# Side-chain choices for a nanobody against a Nocardia PqqD family chaperone

Target, a lasso peptide biosynthesis PqqD family chaperone from Nocardia: MDTTTPRPGLSFVRTEYGGVVLDLKQGEYWRLNPVGAEVFASLLAGDAADPVAAVLDRFDVDAVTAQRDVAELVSHLRAVGLVPS

Starting nanobody: QVQLVESGGALVQPGGSLRLSCAASGFTLIYYSMRWYRQAPGKEREWVAGISISGGSTKYEDSVKGRFTISRDDARNTVYLQMNSLKPEDTAVYYCAKGPVYSRNGSPDYWGQGTQVTVSS

Backbone model:
């Protein structure tokens, strides 16, 4: 049971300053900042996803902070419908 | 809970200098671009300056370019606005604002309470 995999029907494109998620079914889009893009891109790996490692790799934060921050970011992605609830 | 608390606003004469501080709490500052806005009496809030994640890029409204400097201290969870060569038209309430993780329009998702800057002779 993987509740962190992004919803099917989304397309993700990295940009210079983060990323864009296109919702093909709704015809909508979202801009993500760099940390949002790293977490979202990591979640696309499904069972291999390690968004905490992705954040630690790019930002100067400790592991406890990164774990908490990733949980909050996933919750935000879920609230807007990019990750299933 | 996300909080942004501005300080350092004061009454100052034309040509003077002030340094504004924005103390951030309830979130990890290093992930976010940060911005300063201002609102003069009877006017709409306007963007003044922005600073990228990591501090590698800064941008300024034309009217403050060369006079104002935005900076960040991620270790202290604080953003600064150094204001030099102040003019009466700089009189406004100054707001610190946090950039969002996601958005459709890039608008800030959290704002501070503001700090009053008054430039008069």
């Amino acid at each position: 049971m993987d509740t962190t995999t992004p919803r099917p029907g989304l397309s993700f494109v990295r940009t210079e300053y983060g990323g864009v998620v296109l919702d093909l079914k709704q015809g909508e889009y979202w801009r993500l900042n760099p940390v949002g893009a790293e977490v979202f891109a990591s979640l696309l790996a499904g069972d291999a996803a390690d968004p905490v490692a992705a954040v630690l790799d790019r930002f100067d934060v400790d592991a406890v902070t990164a774990q908490r921050d990733v949980a909050e970011l996933v919750s935000h992605l879920r609230a807007v419908g990019l990750v299933p609830s | 809970q996300v909080q942004l608390v501005e300080s350092g606003g004061a009454l100052v004469q034309p040509g003077g200098s002030l340094r504004l501080s924005c103390a951030a709490s309830g979130f990890t500052l290093i992930y976010y671009s940060m911005r300063w806005y201002r609102q003069a009496p009877g006017k709409e809030r306007e963007w003044v300056a922005g600073i990228s994640i990591s501090g590698g890029s800064t941008k300024y409204e034309d009217s403050v370019k060369g006079r104002f400097t935005i900076s960040r201290d991620d270790a202290r969870n604080t953003v600064y606005l150094q204001m030099n060569s102040l003019k009466p038209e700089d009189t406004a309430v100054y707001y610190c604002a946090k950039g969002p993780v996601y958005s459709r329009n890039g608008s800030p998702d959290y704002w501070g309470q503001g700090t009053q800057v008054t430039v008069s002779s």

The target site combines a strand (Tyr29 to Leu32), the adjoining Asn33, a loop (Phe59 to Val61) and helices bearing Val35, Val55, Asp69, Leu73 and His76. The binder meets it mainly through its CDR1 and CDR3 loops. Both chains are numbered sequentially, without an antibody numbering scheme.

Every structure and outcome here is a computed prediction, with no measurement behind it. Each trial is compared with the parent, the best design up to that point.

## Trial 1

What follows from p.Thr28Asn, p.Ile30Met and p.Tyr31Leu in CDR1, with p.Val101Gln in CDR3?

Result: The set is expected to hurt. In the parent, Thr28 and Tyr31 hydrogen-bond to target Asp69, Ile30 rests on target Asp60, and Val101 meets target Asn33 and Leu73. The variant cannot be placed reliably, and no substitution can be singled out.

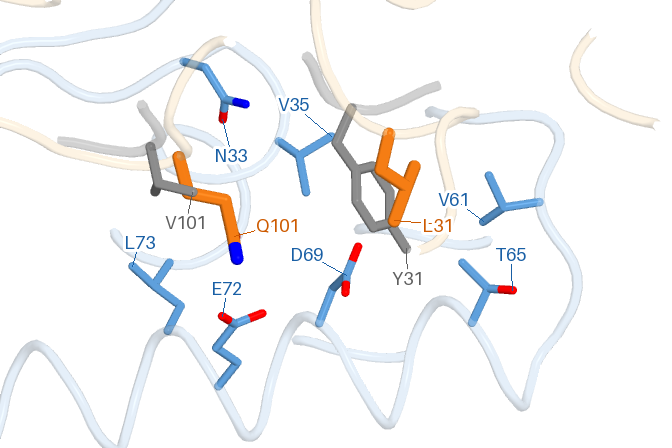
Close-up of p.Tyr31Leu and p.Val101Gln, with old side chains gray, new ones orange, and target residues including Asn33, Asp69 and Leu73 blue. Only one of the repeated predictions is pictured each time, with dashes for its possible hydrogen bonds; the description keeps to bonds found in a majority of the models.

## Trial 2

How does p.Arg104Val in CDR3 fare alone?

Result: It is expected to hurt greatly. Binder Arg104 lies against target Trp30 and forms a salt bridge with target Glu28. Short, neutral valine cannot supply that charge pair, which may contribute, although its own contacts are uncertain.

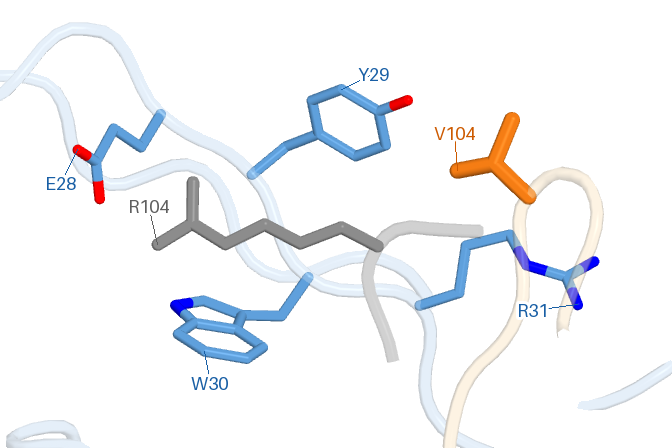
The p.Arg104Val variant laid onto the parent's pose, beside target Glu28 and Trp30.

## Trial 3

What if CDR3 takes p.Val101Thr, p.Tyr102Leu and p.Arg104Phe together?

Result: These are expected to hurt badly, and no dependable complex emerges. The binder gives up its salt bridge and the Tyr102 ring that meets target Trp30, His76 and Val80, while position 101 becomes more polar. Any of these could matter.

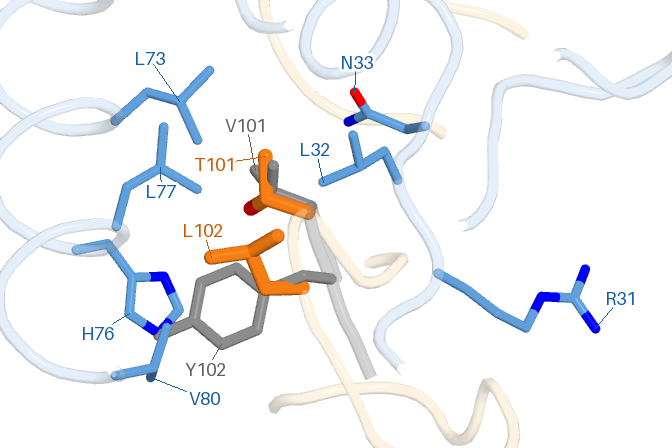
Substitutions p.Tyr102Leu and p.Val101Thr with target Leu32, Leu73, His76 and Val80.

## Trial 4

Does p.Tyr31Asn in CDR1, with p.Pro100Asn and p.Val101Phe in CDR3, help or hurt?

Result: The combination is expected to hurt severely. Binder Tyr31 nestles among target Val35, Val55, Phe59 and Val61, whereas Pro100 only grazes target Asn33. Asparagine may underfill that hydrophobic pocket and phenylalanine may crowd position 101, but the modelled arrangement is too uncertain to tell.

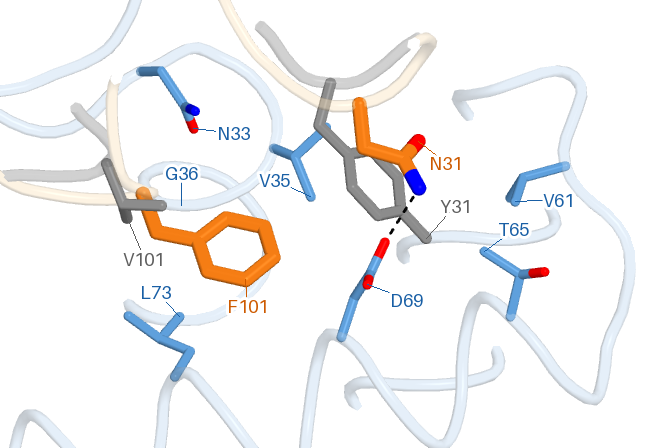
Substitutions p.Tyr31Asn and p.Val101Phe with target Asn33, Val35, Val61 and Leu73.

## Trial 5

What does p.Tyr31Met in CDR1 do by itself?

Result: Methionine is expected to hurt greatly, leaving the binder without a convincing placement. It is hydrophobic but lacks tyrosine's ring and the hydroxyl that can bond to target Asp69. The pocket appears to need more than a flexible, greasy chain.

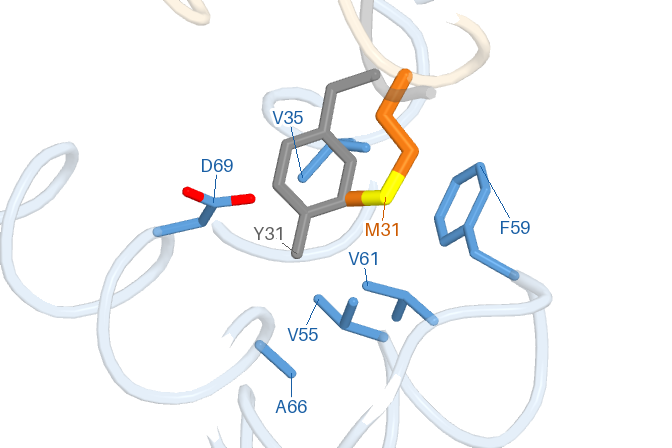
Substitution p.Tyr31Met among target Val35, Val55, Phe59, Val61 and Asp69.

## Trial 6

How do p.Tyr31Phe in CDR1, p.Ile53Ala and p.Ser54Arg in CDR2, and p.Tyr102Ile in CDR3 fare together?

Result: They are expected to help, and this variant becomes the parent. Binder Phe31 loses the hydrogen bond to target Asp69 but keeps the pocket contacts and the backbone bond to target Asn33, suggesting that the ring matters more than the hydroxyl.

Binder Ala53 gives up isoleucine's contact with target Pro34. Arg54, replacing a serine with no stable partner, bonds to the backbone of target Arg58 and leans on target Phe59. Binder Ile102 keeps target Trp30 and trades His76 and Val80 for Leu32.

Elsewhere in the binder, Thr28 gains target Thr65 and Arg68, Val101 gains target His76, and Ile30 loses its packing against target Asp60. The benefit cannot be assigned to one substitution.

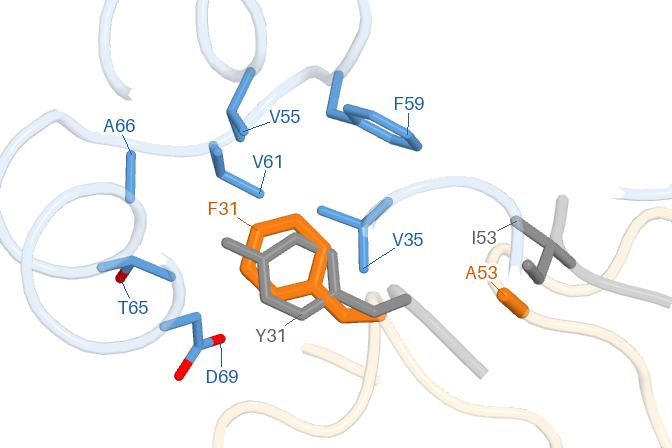
Substitutions p.Tyr31Phe and p.Ile53Ala with target Val35, Val55, Phe59 and Asp69.

## Trial 7

What is the effect of p.Arg104Trp in CDR3?

Result: Tryptophan is expected to hurt sharply, and the variant's contacts are unresolved. The ring cannot replace arginine's salt bridge to target Glu28, and offering an aromatic partner to target Trp30 apparently does not compensate.

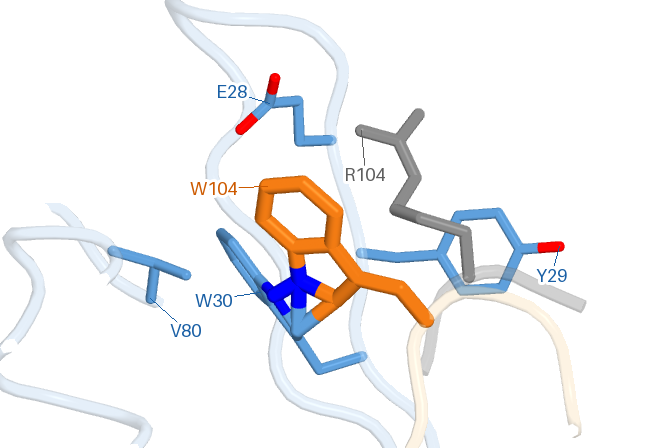
Substitution p.Arg104Trp with target Glu28, Tyr29, Trp30 and Val80.

## Trial 8

What happens with p.Phe31Tyr in CDR1, p.Arg54Gly in CDR2 and p.Arg104Pro in CDR3?

Result: This set is expected to help and is carried forward as the parent. Binder Tyr31 regains its hydrogen bond to target Asp69, and Pro100 gains a backbone hydrogen bond to target Asn33. Gly54 drops arginine's contacts, and binder Thr28 releases target Thr65 and Arg68.

Binder Pro104 stays against target Trp30 without a salt bridge, so that bridge is dispensable here. Proline may hold the loop in a suitable shape where valine and tryptophan cannot, though its effect is not isolated.

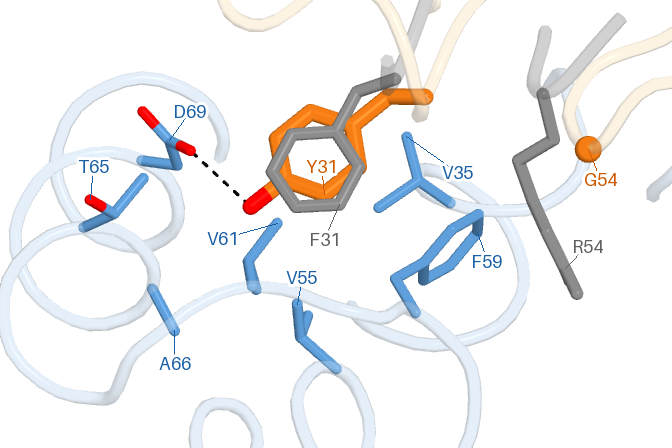
Substitutions p.Phe31Tyr and p.Arg54Gly with target Val35, Phe59, Val61 and Asp69.

## Trial 9

How does the parent respond to p.Val101Ser in CDR3?

Result: Serine is expected to hurt greatly. Binder Val101 pairs backbone to backbone with target Asn33 and fits against target Asn33, Leu73 and His76. Serine could make the same backbone bond, yet yields no trustworthy complex, which points to a need for nonpolar packing.

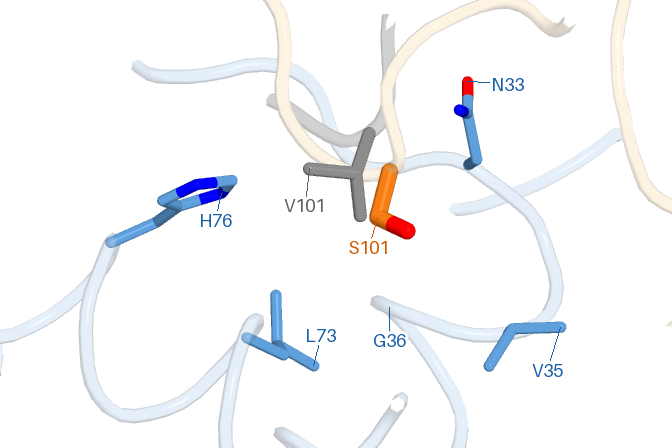
Substitution p.Val101Ser beside target Asn33, Leu73 and His76.

## Trial 10

What comes of p.Thr28Tyr and p.Ile30Phe in CDR1, plus p.Val101Met and p.Asn105Gln in CDR3?

Result: Together they are expected to hurt badly. In the parent, Ile30 and Asn105 only skim the target, while Thr28 and Val101 make definite contacts. Every replacement is larger, so crowding is plausible, but no reliable structure locates the problem.

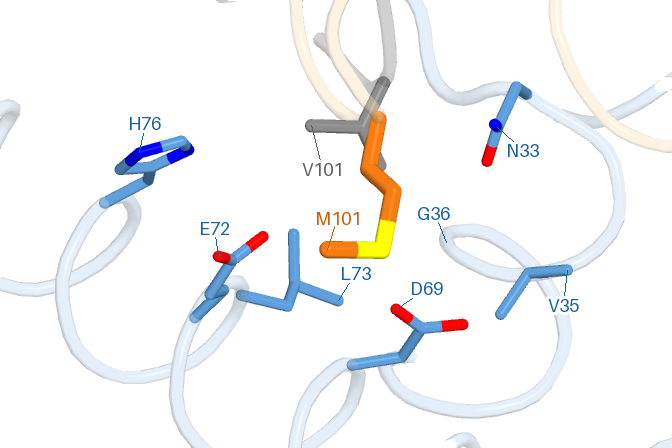
Substitution p.Val101Met with target Asn33, Glu72, Leu73 and His76.

## Trial 11

What if p.Tyr31Thr in CDR1 accompanies p.Pro100Ala, p.Ile102Met and p.Ser103His in CDR3?

Result: The group is expected to hurt severely, with no settled placement. It removes the pocket-filling ring and alters the stretch where binder Ile102 meets target Trp30 and Leu32, and binder Ser103 pairs with the backbone of target Arg31. These effects cannot be separated.

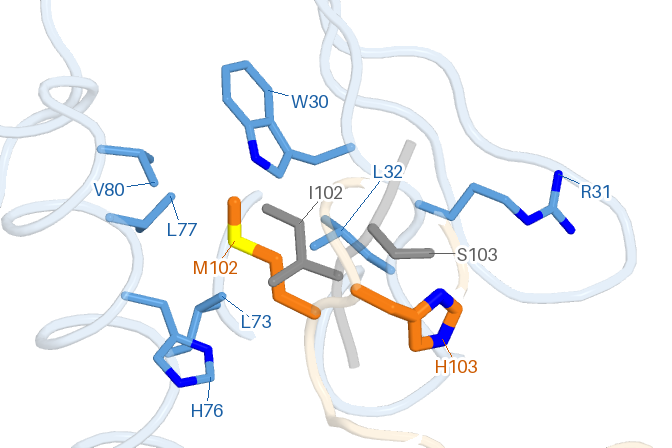
Substitutions p.Ile102Met and p.Ser103His with target Trp30, Arg31 and Leu32.

## Trial 12

Do p.Thr28Ile and p.Tyr32Thr in CDR1, with p.Val101Thr in CDR3, help or hurt?

Result: They are expected to hurt greatly. Binder Ile28 lacks a hydroxyl for target Asp69, and Thr101 keeps valine's shape while making it more polar. The parent's Tyr32 only brushes the target but might support the loops. Without a dependable complex, each explanation remains tentative.

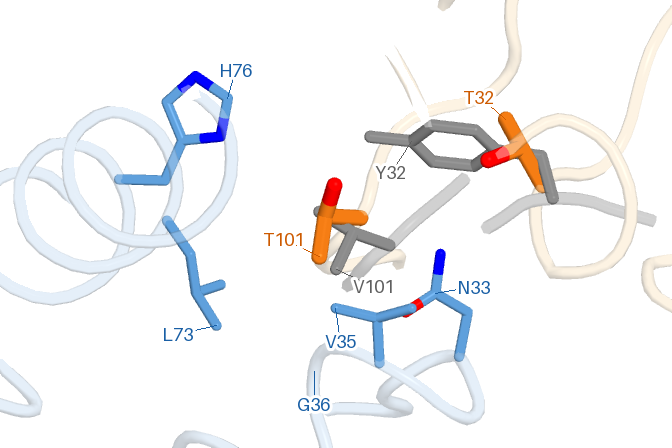
Substitutions p.Val101Thr and p.Tyr32Thr near target Asn33, Leu73 and His76.

## Trial 13

How does p.Thr28Ser in CDR1 fare alongside p.Val101Leu and p.Gly106Trp in CDR3?

Result: This combination is expected to hurt badly. The binder shifts on the target, Ser28 loses the bond to target Asp69, and Pro100 loses its bond to target Asn33. Binder Leu101 retains its backbone pairing and target Leu73, but no longer packs against target Asn33 or His76. Binder Trp106 finds no lasting partner. Leucine may fit less snugly than valine, though any of the substitutions could drive the shift.

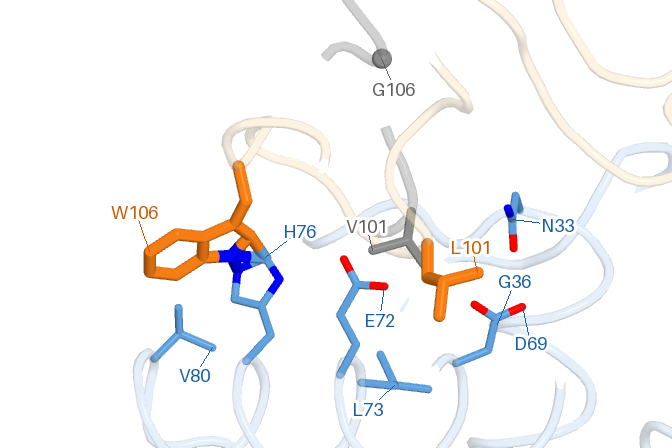
Substitutions p.Val101Leu and p.Gly106Trp with target Asn33, Leu73, His76 and Val80.

## Trial 14

What does p.Val101Ala in CDR3 do alone?

Result: Alanine is expected to hurt sharply, and the binder's position becomes uncertain. It trims away the branches with which valine reaches target Leu73 and His76. Since no polar group is added, lost volume seems sufficient explanation, and would also account for serine.

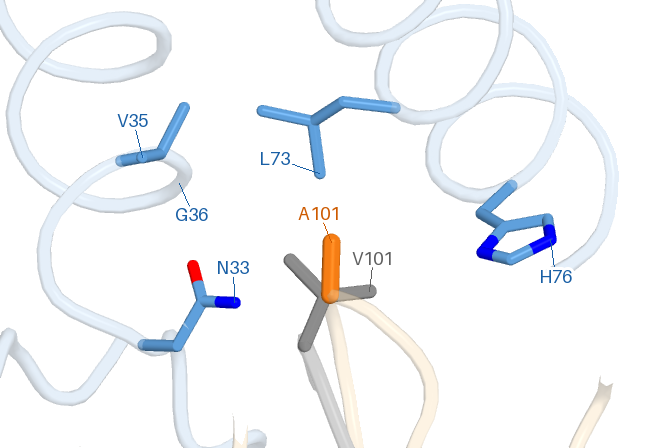
Substitution p.Val101Ala beside target Asn33, Leu73 and His76.

## Trial 15

What is the effect of p.Ser107Glu in CDR3?

Result: Glutamate is expected to help, and it joins the parent. It adds a negative charge, but neither the old nor the new residue holds a stable contact with the target, so the contacts do not explain the gain.

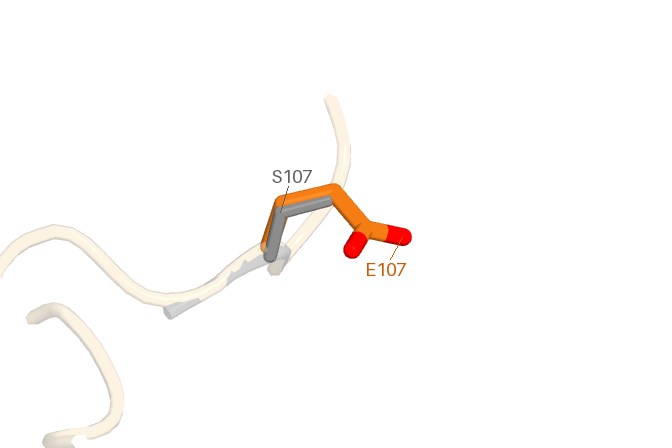
Substitution p.Ser107Glu, with no target residue near enough to draw.

## Trial 16

What follows from p.Tyr31Trp and p.Tyr32Ala in CDR1, with p.Ser57Arg in CDR2?

Result: The set is expected to hurt severely and gives no credible arrangement. Tryptophan is aromatic but may be too bulky for the pocket around binder Tyr31. The parent's Tyr32 and Ser57 make only glancing contacts, the latter with target Tyr17, yet their replacements could also contribute.

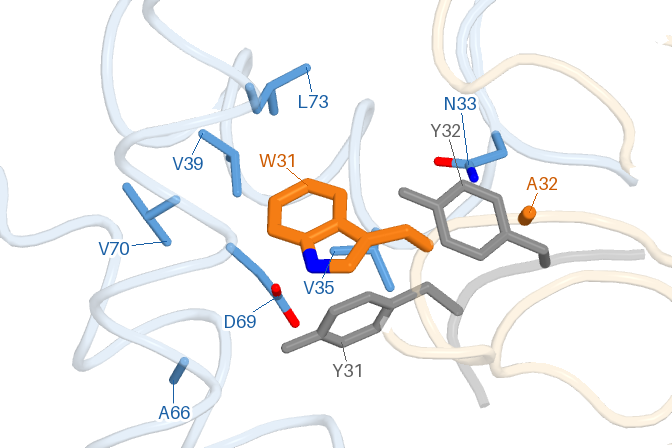
Substitutions p.Tyr31Trp and p.Tyr32Ala with target Asn33, Val35, Asp69 and Leu73.

## Trial 17

How does p.Tyr31Arg in CDR1 fare with p.Pro100Ala and p.Gly106Asp in CDR3?

Result: These are expected to hurt greatly. Although arginine could in principle pair with target Asp69, its charge probably suits the hydrophobic pocket poorly. In this parent, Pro100 and Gly106 scarcely reach the target, but changing them may reshape the loop. The new contacts cannot be established.

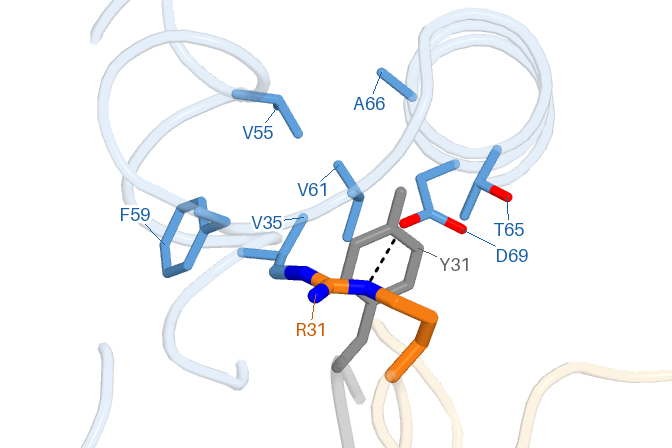
Substitution p.Tyr31Arg among target Val35, Val55, Phe59, Val61 and Asp69.

## The best design and what the target wants

The best design comes from trial 15: QVQLVESGGALVQPGGSLRLSCAASGFTLIYYSMRWYRQAPGKEREWVAGISAGGGSTKYEDSVKGRFTISRDDARNTVYLQMNSLKPEDTAVYYCAKGPVISPNGEPDYWGQGTQVTVSS

It differs from the start by p.Ile53Ala, p.Ser54Gly, p.Tyr102Ile, p.Arg104Pro and p.Ser107Glu. Together these are expected to help greatly, and the interface is predicted with confidence.

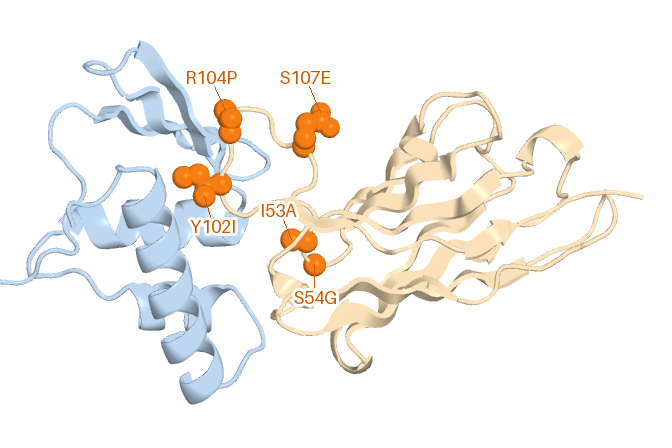
The whole final complex, with the target pale blue, the binder pale orange and side chains that differ from the start as orange spheres.

In CDR1, the predictions favor a six-membered aromatic ring at binder position 31, set among target Val35, Val55, Phe59 and Val61. Phenylalanine fits, and tyrosine adds a hydrogen bond to target Asp69, which binder Thr28 also engages.

In CDR3, they favor valine at 101 against target Leu73 and His76, with the backbones of binder Val101 and Ser103 paired to target Asn33 and Arg31. Binder Ile102 covers target Trp30, Leu32 and Leu82, and binder Pro104 rests on target Trp30, although both enter only within groups of substitutions. Binder Glu107 is favored without an evident contact.

The predictions argue against methionine at 31, serine or alanine at 101, and valine or tryptophan at 104. Evidence from combined substitutions, which is less direct, also discourages tryptophan or other nonaromatic choices at 31, and larger or more polar side chains at 101.